# A nanobody against a Bacillaceae acylphosphatase

The target was an acylphosphatase from Bacillaceae, a small enzyme that hydrolyses acyl phosphates.

Target sequence: MECWLMKVYGRVQGVGFRYFTQTEALTLNINGWAKNEDDGTVTVYAIGTASSLEAFLTKVETGPPFAKVKKVTVNKQEEWTNPSTFQIR

Starting nanobody (VHH): QVQLQESGGGLVQAGGSLRLSCAASGRTSGIITMAWFRQTPGKEREFVAAIELFDGQPLYADSVKGRLTISRGNAKNTVSLQMNVLKPDDTAVYYCAAYWGTPTDSKLYWGQGTQVTVSS

Folding the sequences together gives this model.
């Protein structure tokens, strides 16, 4: 189990990105949350197996239909708590 | 099944205003985002604006920022596009679109379009 903190840049707010992310997380057994930030980015906190997180990152890089993802940065976390769900914040 | 119906298009002089509306009907509880696109003959559809129905978070194309405002309407599952300071370059067919989804399925729906013509 690993924890990745991702920052998503681009046309990513107002387009259902957090819902899309939650739906993909459910499919991949990823826990965590997605949050719109004041700077126009989306923060995604994701916990799962390494292989599930790699698949999840690919989905995040694609995004929902109205999104245009410009860049995703990933920072692996050393300490984390596993939430039981994937929340939209 | 979701059906989208645009209204409010028409002819307006440059500098004028129009308000477009889009009403969704059918299985609307799954609609996540509604959006406006526009198209001129011979060109691809261009993104104009979108809004998440959950919290009203809008997004605008750079070409329309400050002149166009997308909002949720008073009626359920309705969005509007307030178009101010219109220019001849805004002449296009305006299409409503909806991103519909459940945890196991997703679909994209389009309206038939409404013509906006801005005369100089």
């Amino acid at each position: 189990m690993e924890c990745w903190l991702m920052k998503v840049y681009g046309r990513v707010q107002g387009v259902g990105f957090r819902y899309f992310t939650q739906t993909e997380a459910l499919t991949l057994n990823i826990n965590g949350w997605a949050k719109n930030e004041d700077d126009g980015t989306v923060t995604v906190y994701a916990i799962g197996t390494a292989s599930s997180l790699e698949a999840f990152l690919t989905k995040v890089e694609t995004g929902p239909p109205f999104a245009k993802v410009k860049k995703v940065t990933v920072n692996k976390q050393e300490e984390w708590t596993n939430p039981s769900t994937f929340q939209i914040r | 099944q979701v059906q989208l119906q645009e209204s409010g298009g028409g002819l307006v002089q440059a500098g004028g205003s129009l308000r477009l509306s889009c009403a969704a009907s059918g299985r609307t509880s799954g609609i996540i985002t509604m959006a406006w696109f526009r198209q001129t003959p011979g060109k691809e559809r261009e993104f104009v604006a979108a809004i998440e129905l959950f919290d009203g978070q809008p997004l605008y194309a750079d070409s329309v920022k400050g002149r166009l405002t997308i909002s949720r309407g008073n009626a359920k599952n309705t969005v509007s596009l307030q178009m101010n300071v219109l220019k001849p370059d805004d002449t296009a067919v305006y299409y409503c679109a909806a991103y519909w989804g459940t945890p196991t399925d997703s679909k994209l729906y389009w309206g038939q379009g409404t013509q906006v013509t801005v005369s100089s």

Residues are numbered sequentially along each chain, without an antibody scheme. The site on the target comprised a loop from Q13 to G16, a helix bearing R18, Y19, F20, T23 and L26, a second loop of P64, P65 and F66, and the strand residues R11 and N36.

All structures were generated by a model, and their binding effects were predicted, not measured. Each variant was compared with its parent, the best design up to that point.

## A35->W

Tryptophan at this CDR1 position seemed unfavorable to predicted binding. Like alanine, it lay against target F66, and it added a hydrogen bond to the backbone of target G14. New contacts also appeared elsewhere, but binder T33 lost its hold on target V15 and F66. Accommodating the large ring may have cost more than it returned.

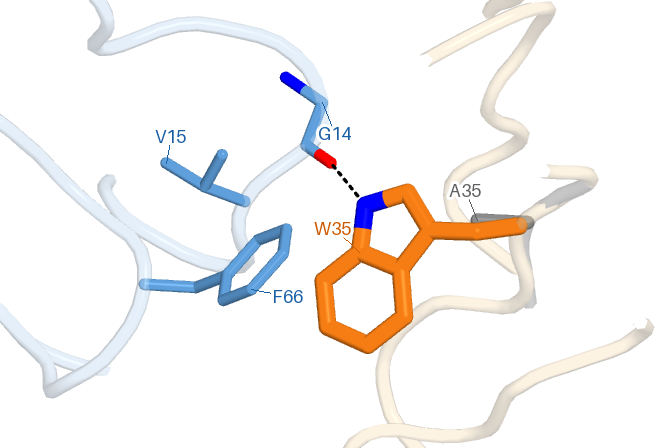
A35->W near target G14, V15 and F66, with the old binder laid onto the new pose, the old side chain gray, the new one orange and target residues blue. Throughout, dashed lines are the polar contacts of just the one model drawn; the text follows the consensus of the predictions, so the two can differ.

## D55->R

This variant was predicted to engage the target far less strongly than the parent. D55 in CDR2 had formed a salt bridge with target R18. The variant could not be placed reliably, plausibly because two positive charges now faced each other.

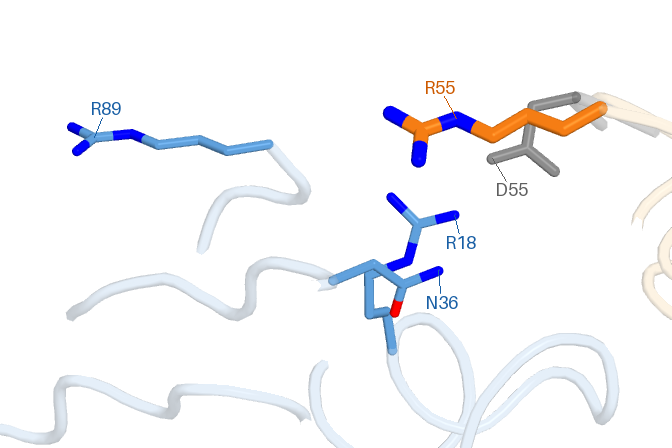
D55->R with target R18, N36 and R89.

## A97->W

Given A97->W, the model expected greatly diminished binding. The CDR3 alanine had rested against target F66, and no dependable arrangement emerged with tryptophan. A space suited to a methyl group probably could not hold an indole.

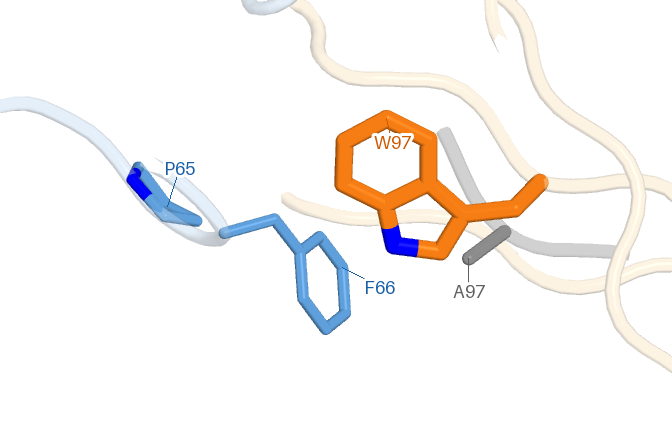
A97->W beside target P65 and F66.

## E52->Y/L59->G

This CDR2 variant and the parent were predicted to bind about equally, and the parent was retained. E52 had paired with target R18 and hydrogen-bonded to the backbone of target V15 and G16. Tyrosine instead lay against target G16 and Y19, with a main-chain bond to target G14, while glycine gave up the contact of L59 with target R11. Aromatic packing may have offset the losses.

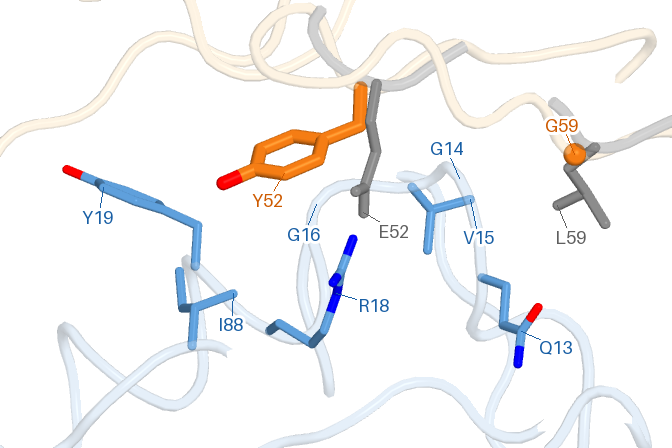
E52->Y/L59->G with target Q13 to G16, R18 and Y19.

## I32->F/Q57->I

After I32->F/Q57->I, the binder was expected to bind more loosely. I32 in CDR1 had touched target Y19, and Q57 in CDR2 had touched target G14. With the variant's placement uncertain, the loss could not be assigned to either edit.

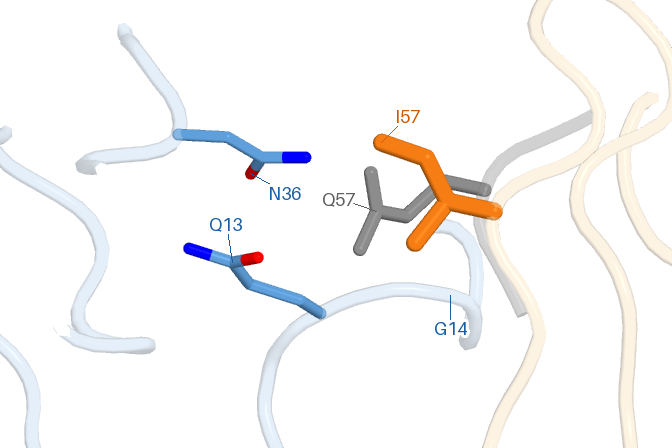
Q57->I near target Q13, G14 and N36.

## I51->L/Y99->M

Placed in the parent, this pair seemed highly unfavorable to predicted binding. I51 in CDR2 had only grazed target G14, whereas Y99 in CDR3 had covered target P64, P65 and F66. Aromatic rings stack well on proline and phenylalanine, making the lost tyrosine a plausible cause, although the edits were not separated and no reliable complex was obtained.

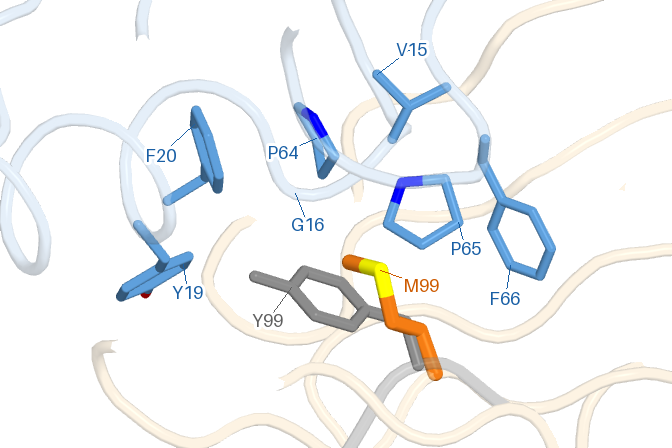
Y99->M among target residues including P64, P65 and F66.

## I32->V/A35->W

This CDR1 variant engaged the target much less strongly than the parent in the prediction, and its position was unresolved. It shortened the side chain against target Y19 and enlarged one against target F66. The tryptophan had already been unfavorable alone, and valine did not rescue it.

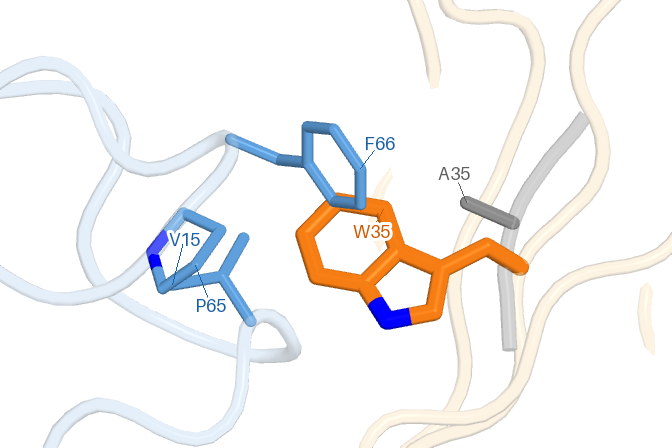
A35->W with target V15, P65 and F66.

## P103->L/L108->H

Given these CDR3 edits, the model expected essentially unaltered binding, and neither was kept. P103 had only skimmed the target helix, whereas leucine settled against target L26. Histidine preserved the contacts of L108 with target P65 and F66, and binder Q57 gained a hydrogen bond to target N36. The added contacts brought no evident net benefit.

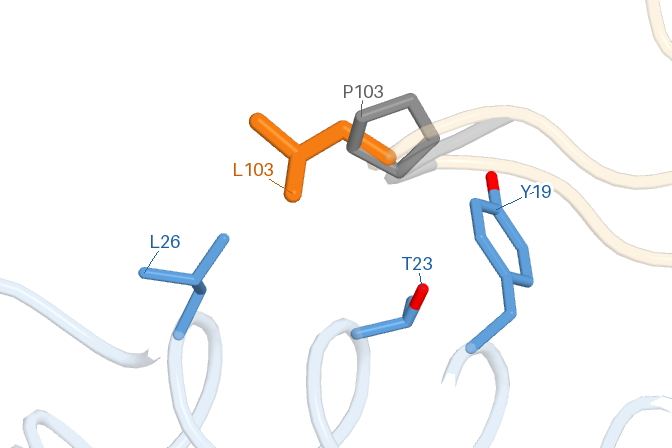
P103->L near target Y19, T23 and L26.

## A50->L/T102->V

Against the parent, this variant was predicted to bind far more weakly. A50 in CDR2 had made only glancing contact with target G14 and V15, as had T102 in CDR3 with target Y19 and T23. Those contacts did not explain the loss, and the variant gave no trustworthy structure to inspect.

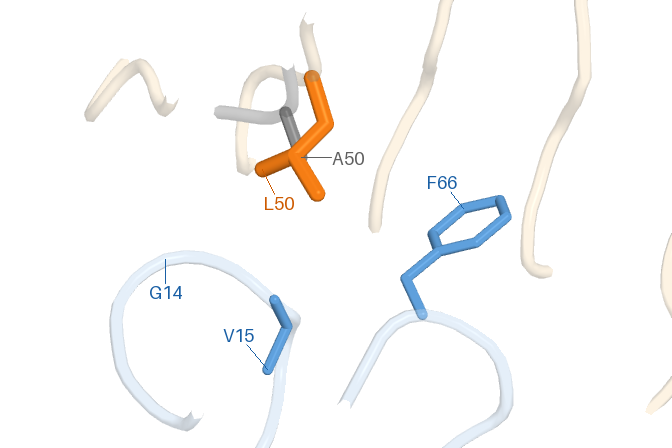
A50->L with target G14, V15 and F66.

## T33->N/E52->D

After T33->N/E52->D, looser binding was predicted. T33 in CDR1 and E52 in CDR2 had both hydrogen-bonded to the backbone of target V15 and G16. The replacements remained polar, but their altered reach may have suited that loop poorly; the new geometry was too uncertain to tell.

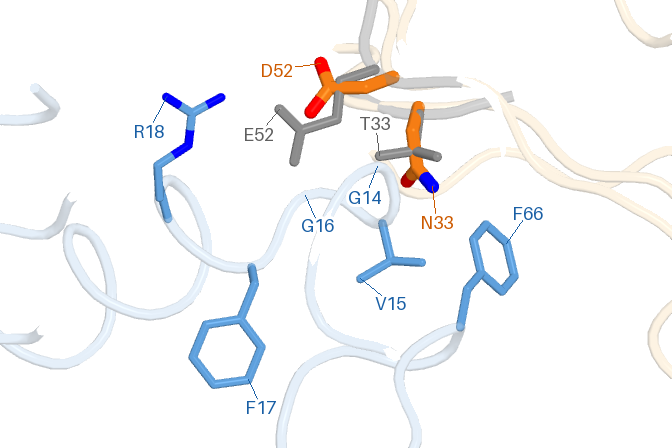
T33->N/E52->D beside target G14 to R18 and F66.

## I32->P

Proline at this CDR1 position appeared unfavorable to modelled binding. Isoleucine had leaned on the ring of target Y19, and the variant found no well-defined placement. Proline offers less reach and constrains the backbone, either of which could have contributed.

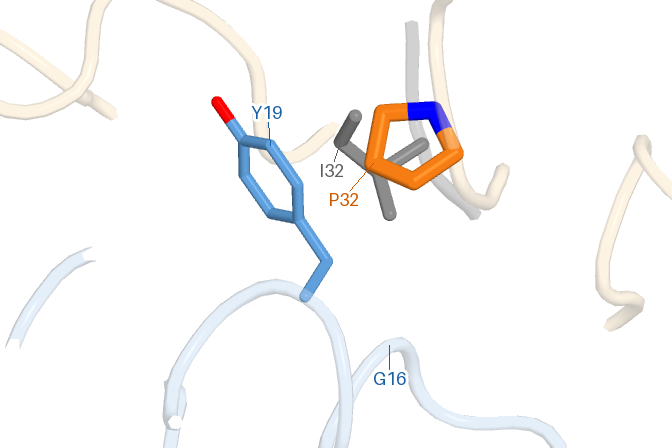
I32->P near target G16 and Y19.

## L108->W

The L108->W variant was computed to engage the target far less strongly than the parent. The CDR3 leucine had lain against target P65 and F66, while the tryptophan's contacts could not be established. Since histidine had been tolerated in a paired edit, bulk seemed a likelier problem than aromatic character.

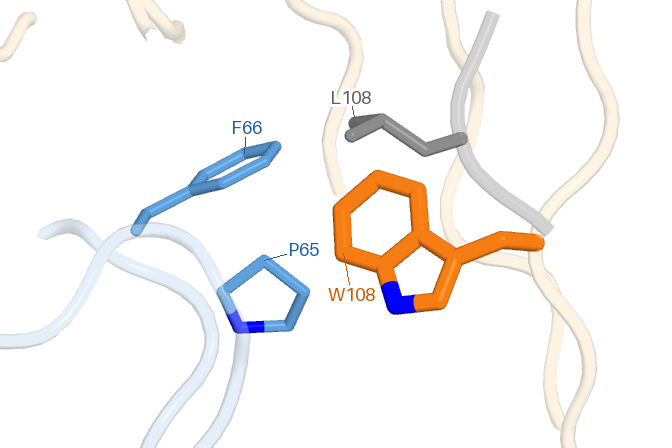
L108->W beside target P65 and F66.

## T33->A

Given T33->A, the model expected greatly improved binding, and this variant became the parent. The CDR1 alanine still touched target V15 and F66 but lacked the threonine's hydrogen bonds to the backbone of target V15 and G16. Binder E52 exchanged its bond to the backbone of target V15 for a main-chain bond with target G14.

The smaller side chain may have let the target loop seat better against CDR2. A buried hydroxyl must also shed its water, so its hydrogen bonds need not be a net gain.

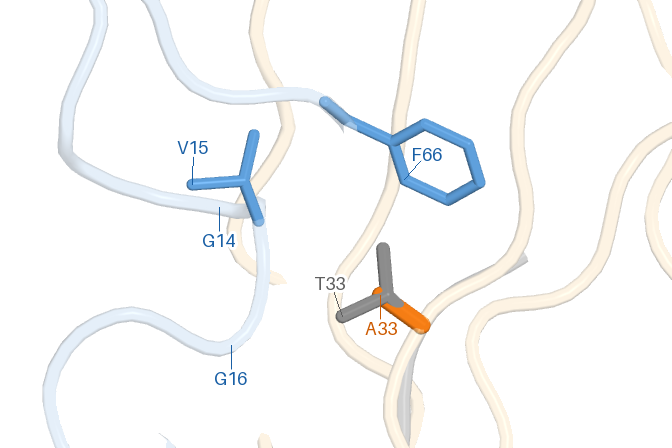
T33->A with target G14, V15, G16 and F66.

## A33->V/S106->Q

Compared with the new parent, this variant was predicted to bind much more weakly. Valine kept the contacts with target V15 and F66. In CDR3, where serine had no steady partner, glutamine touched target F20 and hydrogen-bonded to target E24. However, binder E52 reverted to its earlier bonding, binder Q57 lost a hydrogen bond to target Q13, and binder Y99 lost contact with target G16. Valine branches like threonine and may have restored the same crowding, though it was not tested alone.

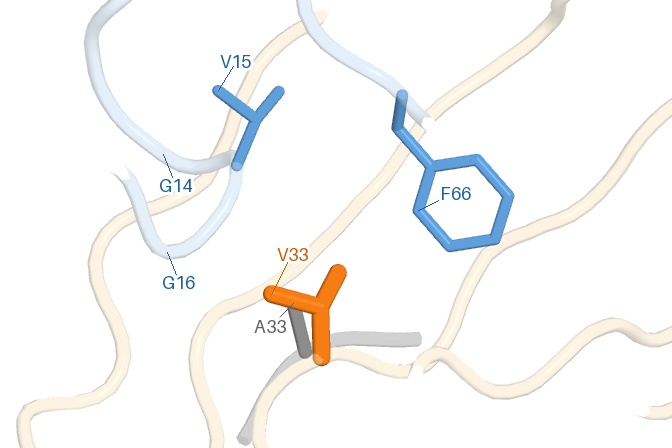
A33->V with target G14, V15, G16 and F66.

## I32->N/Q57->G

After these edits, the binder was expected to hold far more loosely. Asparagine in CDR1 still met target Y19, but offered the ring a polar amide in place of hydrocarbon. Glycine in CDR2 lost the glutamine's hydrogen bond and packing with target Q13 and scarcely reached target G14. Either change could have contributed.

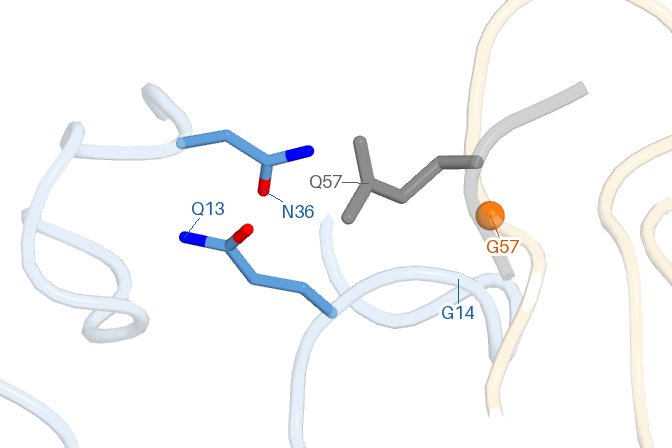
Q57->G near target Q13, G14 and N36.

## Q57->V/G101->L

This pair seemed favorable to predicted binding and was carried forward alongside T33->A. Valine in CDR2 lost the hydrogen bond to target Q13 but stayed against target Q13 and G14. In CDR3, the backbone hydrogen bond from G101 to target Y19 gave way to leucine packing against target Y19 and T23. Binder F54 also reached target Y19, while binder Y99 lost contact with target G16. Greater nonpolar coverage of the helix was a plausible explanation, but neither edit was isolated.

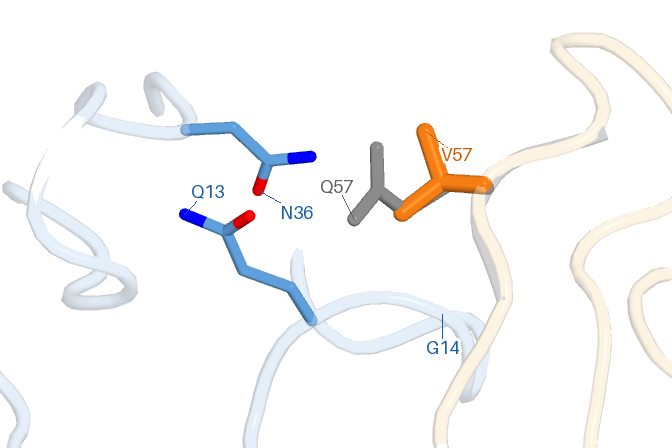
Q57->V near target Q13, G14 and N36.

## E52->S/T102->S

This variant was predicted to engage the target less strongly than its parent. S52 in CDR2 kept the main-chain bond with target G14, but lost the salt bridge to target R18 and the contacts with target V15 and G16. Binder I32 gained contact with target G16, and position 102 in CDR3 merely brushed target T23 as before. The loss probably arose at position 52, where serine, unlike the earlier tyrosine, offered little replacement surface.

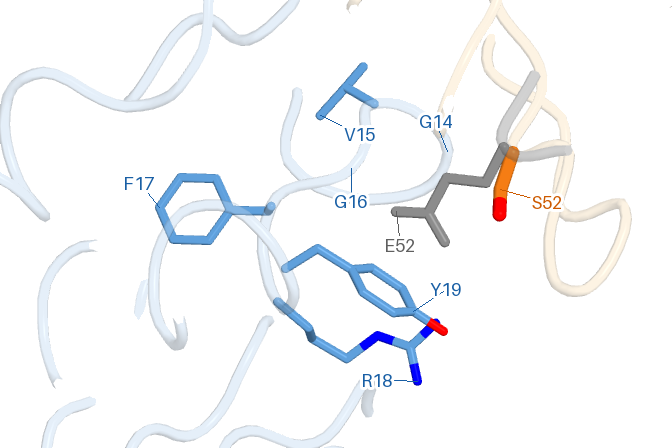
E52->S beside target G14 to Y19.

## A98->P/P103->I

Given these CDR3 edits, the model expected sharply diminished binding. A98 had only grazed target F66, and P103 target T23 and L26. The variant could not be positioned with confidence. Adding one proline and removing another may have reshaped CDR3, but the contacts themselves offered no explanation.

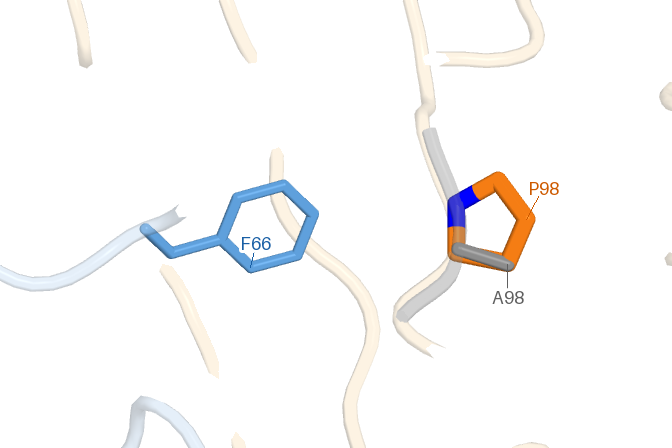
A98->P near target F66.

## The final design

The best design carried T33->A/Q57->V/G101->L. It was predicted to bind far better than the starting nanobody, and its interface was modelled with confidence.

Final sequence: QVQLQESGGGLVQAGGSLRLSCAASGRTSGIIAMAWFRQTPGKEREFVAAIELFDGVPLYADSVKGRLTISRGNAKNTVSLQMNVLKPDDTAVYYCAAYWLTPTDSKLYWGQGTQVTVSS

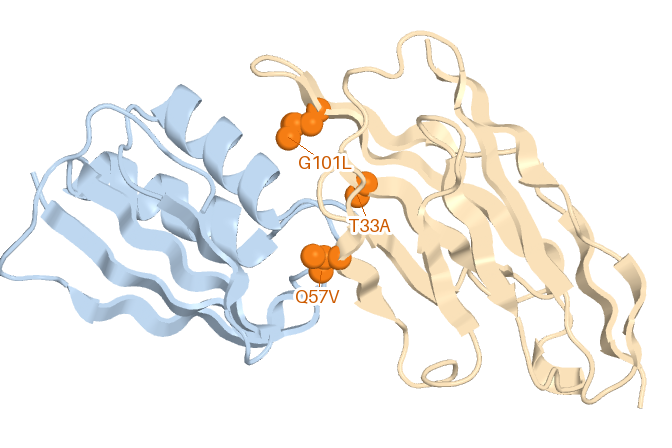
The whole final complex, with the target pale blue, the binder pale orange and the side chains of T33->A/Q57->V/G101->L as orange spheres.

## What the target wants from a binder

Around target P65 and F66, the predictions favored small binder residues, A33, A35 and A97, bordered by the larger F37, Y99 and L108. Alanine at position 33 was the only improvement traced to a single edit.

Along the target loop from Q13 to G16, they favored main-chain hydrogen bonds from binder I51 and E52, with V57 lying alongside. Target R18 was paired with the acidic E52 and D55, although tyrosine at 52 was tolerated in one combination. Target Y19 was best served by a nonpolar cover of binder I32, F54 and L101, the last also reaching target T23.

The predictions argued against tryptophan at binder positions 35, 97 and 108, arginine at 55 and proline at 32. Paired edits also suggested, less firmly, avoiding valine at 33, a polar residue at 32, short side chains at 52, glycine at 57, leucine at 50, proline at 98 and loss of the ring at 99.